Side-chain replacements in a minibinder against an Idiomarina DUF1320 protein

The target, a DUF1320 domain-containing protein from Idiomarina (possibly one domain of it): MPYAAIGHLEIRFGVDELEQLAPTADEGESLDSDKLEAALTEATAEMDTFIAVAYSLPLASTPAFLVTVCCDIARFRLWDDSASDEVRKRYEDAISWLRRLAKGEVNLGLPTQEGGSRPQVAVKRTAADRVFTRESLKGF

The starting binder, of 83 residues: SKSIDELIKELEKAAKEGDKDRAMAILLQLEAGMKELGAKGDFKKAEEYFDKLVELYDEYADVLKSKDARKVMVSMNRVAEQQ

Modelled complex:
Amino acid sequence: MPYAAIGHLEIRFGVDELEQLAPTADEGESLDSDKLEAALTEATAEMDTFIAVAYSLPLASTPAFLVTVCCDIARFRLWDDSASDEVRKRYEDAISWLRRLAKGEVNLGLPTQEGGSRPQVAVKRTAADRVFTRESLKGF
Amino acid sequence: SKSIDELIKELEKAAKEGDKDRAMAILLQLEAGMKELGAKGDFKKAEEYFDKLVELYDEYADVLKSKDARKVMVSMNRVAEQQ
């Protein structure tokens, strides 16, 4: 499950940009949601290769900055060869931050993989967990 | 008046029923509530609520995604980002 949703892309980058990147012929729909979801899934998979170095996956909660990172990576993947210098710079900054996370130079404020083969502590739902999880909306 | 938690529950109900006019009216009430949170400095709470709203916005796209609704969502996102 991706760290960011299509709604995050729409709100952060605007519908006009997403219509260029994920057009649809269906008049009842404005965007190719399958293409957007694939980009978010691929961005999440790339992020997990860095996060898994220091943290047990799945995370106990999703810190808000991971939403930003996921959006910037997905945006870059969607633009592909047409990415502007600004889009590319945001991608490079996101990857740089993920490398620092994997090296332990920054952290998520979550329990890391310390003191055992797997952290049962990550399962107990921290206060940060309640800020960012789908669990807060799951009964709708 | 209703709490933001209650308004979110009502938004989901309106969306499940396909009631676009009621959903839009609830979104406007949510915007007012989010601005009150921002005026009180409760930016972390505003972020929590906004992420819940994004999940509904995507789940019920056929009902909730319109140009007017997006403007309201952008306005609420600005409150959530003020941390």

The site centers on the target's helical stretch from I6 to F13, with G14 and V15 just beyond and T62 to V67 alongside. The binder faces it with helices 3 and 4 and the loop between them. All structures and effects on binding described here are computed, not measured. Each step makes replacements in the current lead, the best binder so far, and is compared with it.

Step 1. L53I ranks worse. L53, in helix 3, has no steady contact with the target, yet the variant cannot be docked with confidence. The contacts offer no explanation, though a β-branched side chain may suit the helix less well.

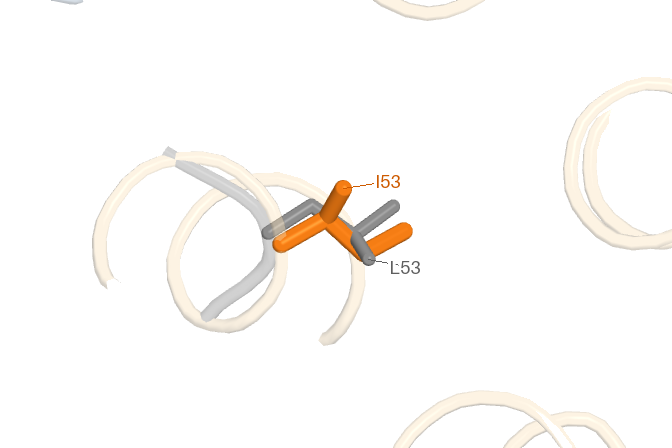
L53I on the earlier pose, old side chain gray and new orange; target residues, blue in these close-ups, are too distant to appear. The close-ups each come from a single predicted structure, whose polar contacts are dashed; the discussion ignores those that don't recur across predictions.

Step 2. E47N with E59K is strongly favored by the calculation and gives a new lead. In helix 3, E47 only grazes target A64, whereas N47 packs against it; a shorter, neutral side chain may sit more easily beside that methyl group. Position 59 makes no steady contact either way. The pose shifts, adding packing and a backbone hydrogen bond between binder R70 and target I11, while bringing binder D58 near the like charge of target E10. The credit belongs to the pair.

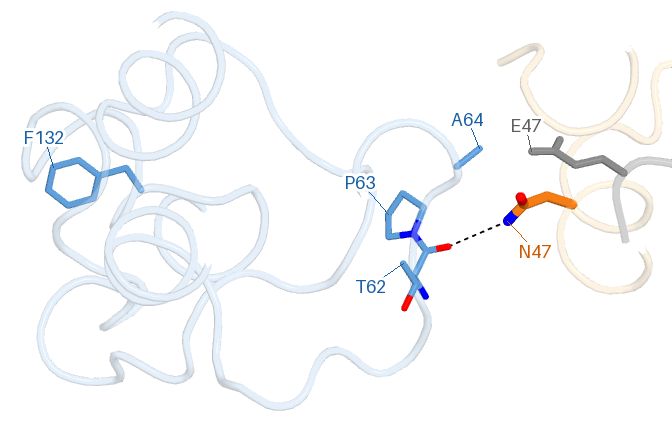
E47N with target T62, P63, A64 and F132.

Step 3. D42E with A80V is predicted to improve binding, and both are carried forward. Loop position 42 stays clear of the target, and position 80 in helix 4 just brushes target A64 before and after. The contacts do not account for the gain.

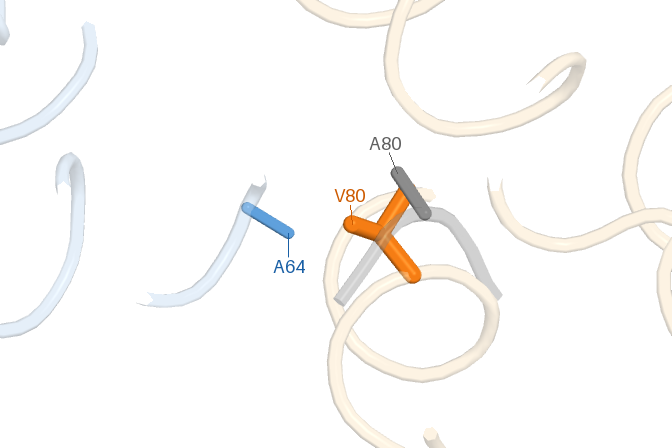
A80V with target A64.

Step 4. R70V with M73F is computed to be very unfavorable, leaving no reliable pose. In the lead, both helix 4 residues pack against target I11, and R70 also hydrogen-bonds to the backbone of target E10 and I11. A valine side chain cannot make those bonds, and a rigid phenylalanine may fit less readily than methionine. Either could be responsible.

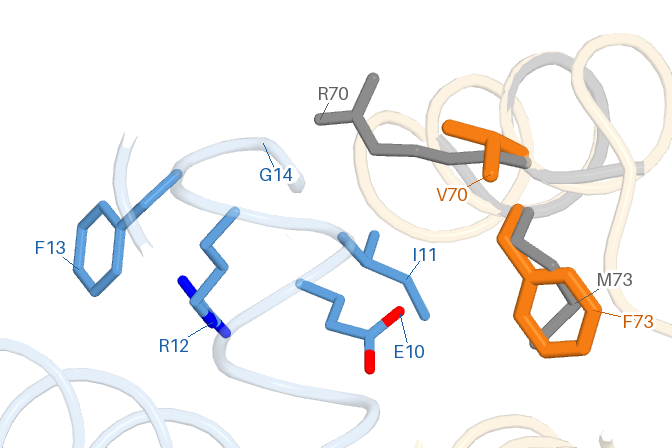
R70V and M73F on the earlier pose, with target E10 through G14.

Step 5. D51N is predicted to stabilize the complex and joins the current lead. Both side chains hydrogen-bond from helix 3 to target H8. The amide keeps that bond while shedding a negative charge, which plausibly costs less to bury and suits a target that is acidic overall.

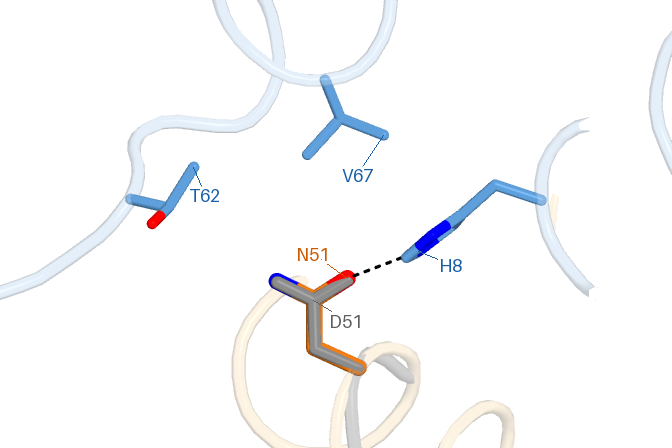
D51N with target H8, T62 and V67.

Step 6. N47L with N77Y ranks far worse. In the current lead, N47 hydrogen-bonds to the backbone of target T62 as well as packing on target A64; leucine keeps only the packing. In helix 4, Y77 retains the contact with target I11 and reaches target R12. The pose shifts, and binder D58 and K65 lose their packing on target I6 and E10, respectively. The missing bond or the added bulk could be the cause.

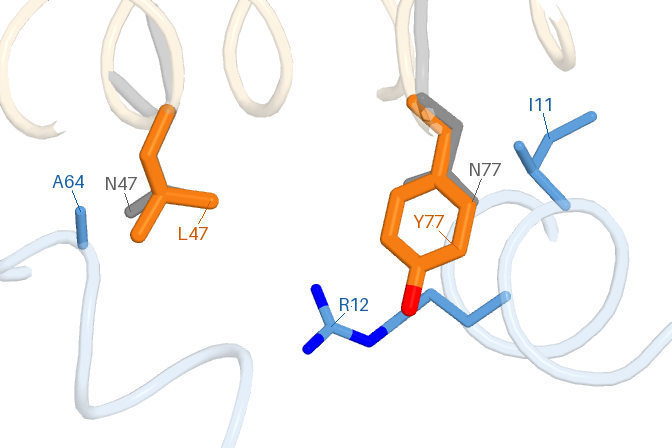
N47L and N77Y, old binder laid onto the new pose, with target I11, R12 and A64.

Step 7. K65I with V74L is predicted to impair binding. Loop residue K65 packs against target E10 and forms a salt bridge with it, whereas isoleucine rests on target V15. Position 74 in helix 4 touches target I11 either way. Neighboring contacts rearrange, with binder D58 and R70 losing backbone bonds to target G7 and E10, although R70 gains one to target R12. The new hydrophobic contact probably does not repay the lost charge pair, but V74L may contribute.

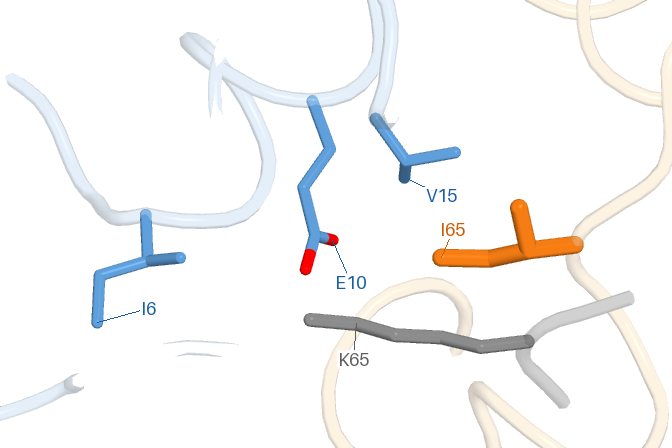
K65I with target I6, E10 and V15.

Step 8. F50K is strongly disfavored by the calculation. F50, in helix 3, packs against target I11, while lysine merely skims target H8. Binder Y57 and R70 also lose their contacts with target I11, Y57 now packing on target G7. The aromatic ring appears to hold together a hydrophobic cluster that a flexible, charged side chain cannot support.

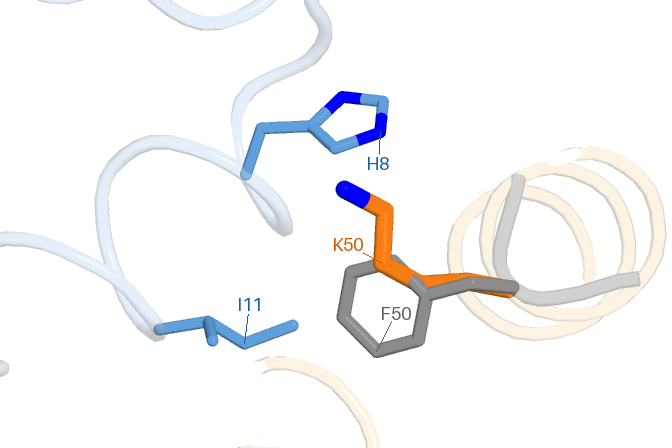
F50K with target H8 and I11.

Step 9. V80E is computed to be unfavorable. Both residues hardly touch target A64, and the only new contact is between binder Y57 and target G7. That explains little, although an extra acid may be unwelcome beside a nonpolar patch.

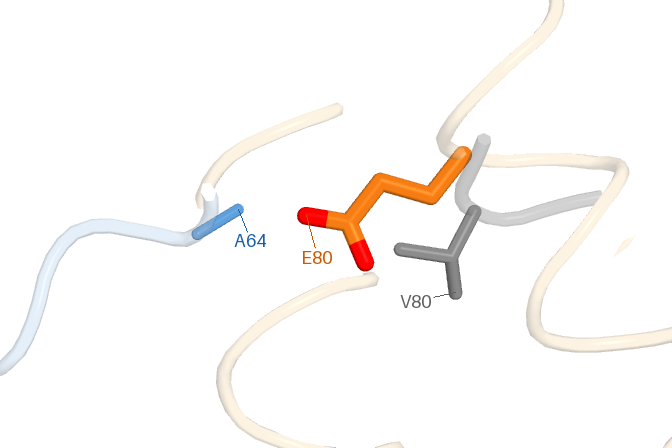
V80E with target A64.

Step 10. V54N with E81D ranks much worse, and no dependable pose emerges. V54, in helix 3, lies against target G7 and H8, while E81 in helix 4 forms a salt bridge with target R12. Glycine leaves a flat spot that should suit a compact nonpolar partner better than an amide, and shortening the acid could strain the bridge. This step alone cannot separate the two.

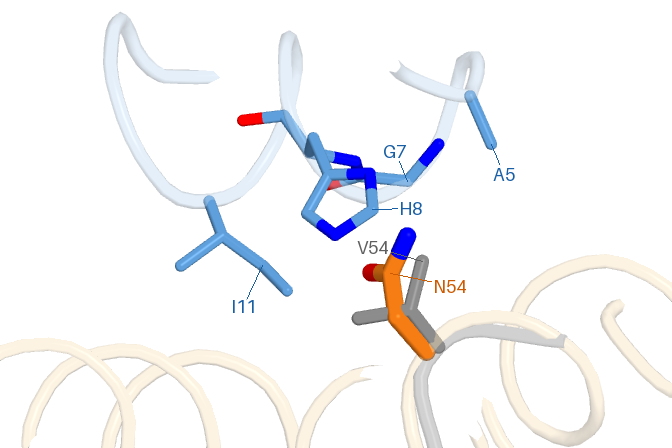
V54N on the earlier pose, with target A5, G7, H8 and I11.

Step 11. Y57M with D58F is predicted to destabilize the complex greatly. Both sit in helix 3, and methionine still packs on target I11 as tyrosine does. D58 packs on target I6 and hydrogen-bonds to the backbone of target G7. F58 instead spreads over target A5, G7, H8 and I11 in a different pose. Broader packing, without the like charge near target E10, seemingly fails to replace a specific backbone bond, though the loss of tyrosine may also matter.

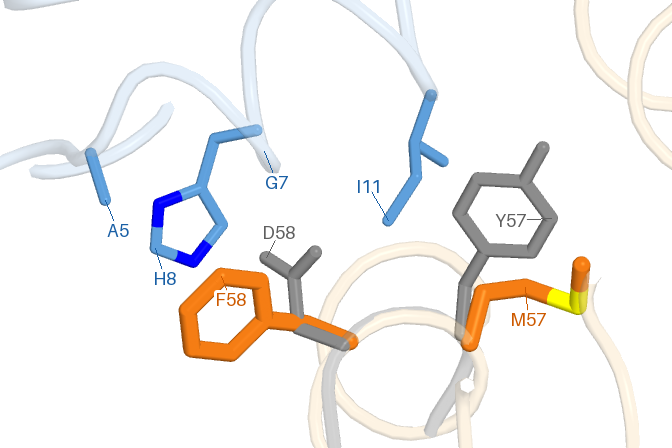
D58F and Y57M, old binder laid onto the new pose, with target A5, G7, H8 and I11.

Step 12. R70Y on its own is computed to be highly unfavorable. Tyrosine packs against target E10 and I11 but makes neither of arginine's backbone bonds. Binder Y57 and K65 also lose their packing on target I11 and E10, respectively. Arginine probably caps carbonyls exposed at the end of the target helix, a role neither tyrosine nor valine fills.

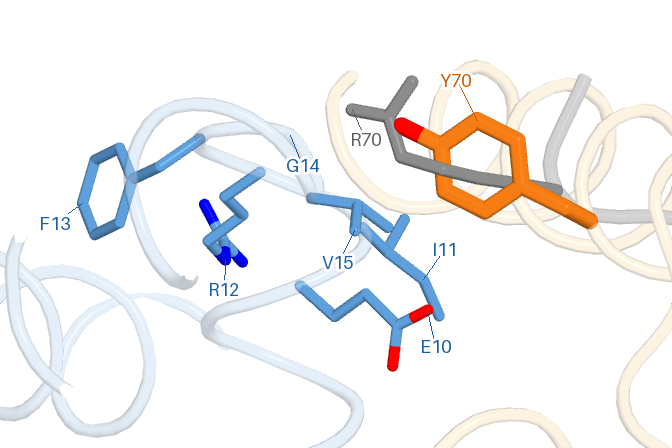
R70Y with target E10 through V15.

Step 13. D58Y with K65F is heavily disfavored, and the binder finds no convincing placement. The pair removes both the aspartate that bonds to the backbone of target G7 and the lysine that bridges to target E10. Aromatic rings seem poor substitutes for these polar anchors, although their separate costs are unknown.

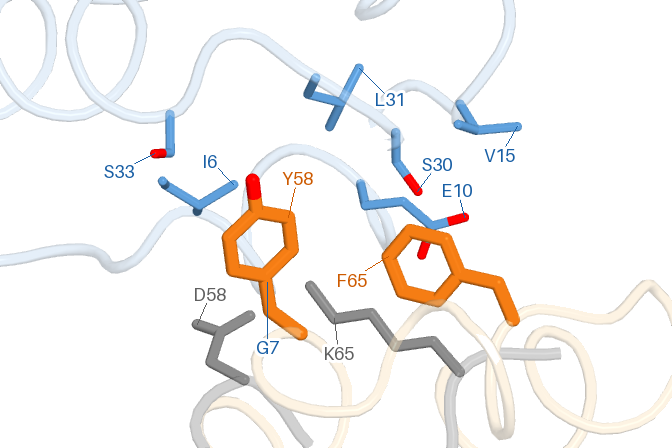
D58Y and K65F with target I6, G7, E10, V15, S30, L31 and S33.

Step 14. E81D alone ranks about the same, and the current lead stays. The shorter acid still forms the salt bridge with target R12, whose long side chain can presumably adjust. This points to V54N as the main liability in step 10.

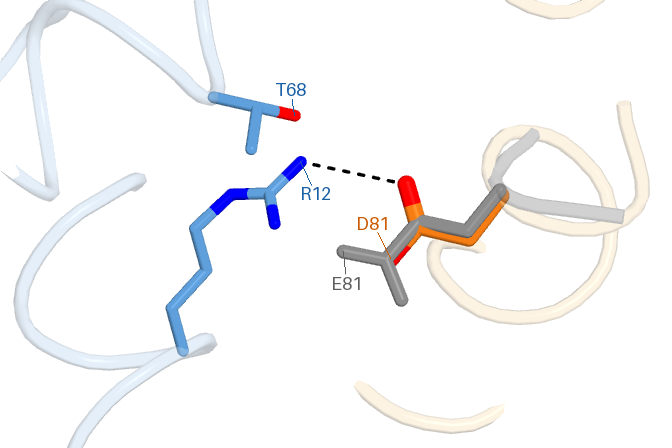
E81D with target R12 and T68.

Step 15. N47D with F50N is predicted to impair binding severely. D47 still packs on target A64 but loses the bond to the target T62 backbone, as expected if that bond needs the amide as donor. N50 has no steady contact, leaving target I11 without the ring. Binder R70 loses both backbone bonds, despite new contacts by it and binder Y57. F50N could suffice, by analogy with F50K, but it is not isolated.

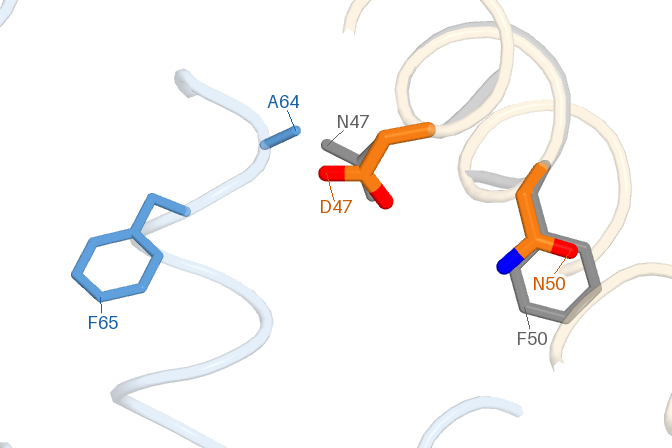
N47D and F50N, old binder laid onto the new pose, with target A64 and F65.

Step 16. D58E ranks far worse. Glutamate hydrogen-bonds to the backbone of both target I6 and G7, but packs on G7 instead of I6, and binder R70 and N77 lose their packing on target I11. With the charge unchanged, length is the likely problem: one extra methylene may hold the binder slightly out of register.

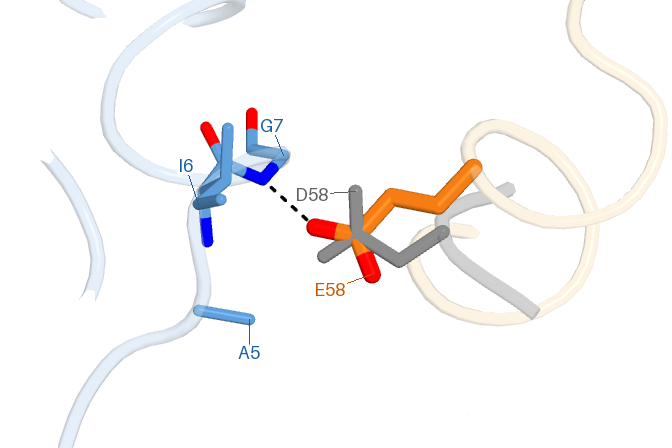
D58E with target A5, I6 and G7.

The best design overall comes from step 5 and carries D42E, E47N, D51N, E59K and A80V. It ranks far better than the start, with a confidently predicted interface.

Its sequence: SKSIDELIKELEKAAKEGDKDRAMAILLQLEAGMKELGAKGEFKKANEYFNKLVELYDKYADVLKSKDARKVMVSMNRVVEQQ

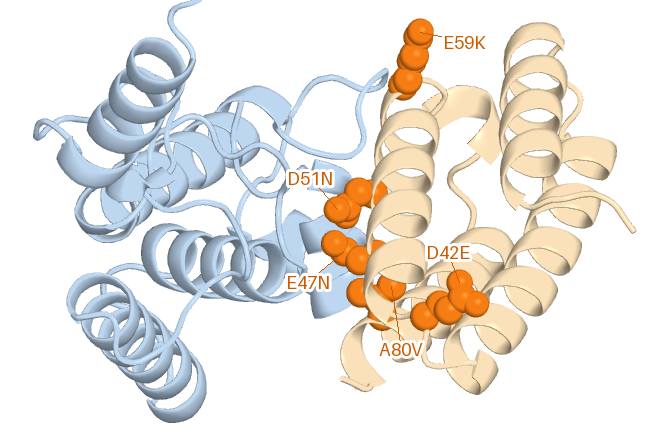
The final complex, target pale blue and binder pale orange, with side chains that differ from the start as orange spheres.

Against this target, the predictions favor a snug cluster around target I11, supplied by binder F50, Y57, R70, M73, V74 and N77, with the ring at 50 retained and a compact nonpolar V54 over target G7 and H8. Around that center they favor precisely sized polar groups on the binder: aspartate at 58 for the backbone near the start of the target helix, and arginine at 70 for the backbone near its end. Neutral N51 suits target H8, and N47 appears to suit target T62 and A64. Lysine at 65 pairs with target E10, and either acid at 81 serves target R12. The calculations discourage charged or polar residues at binder positions 50 and 54, acids at 51 and 80, lengthening D58, isoleucine at 53, and trading the polar anchors for hydrophobic bulk, even when that bulk touches more of the target.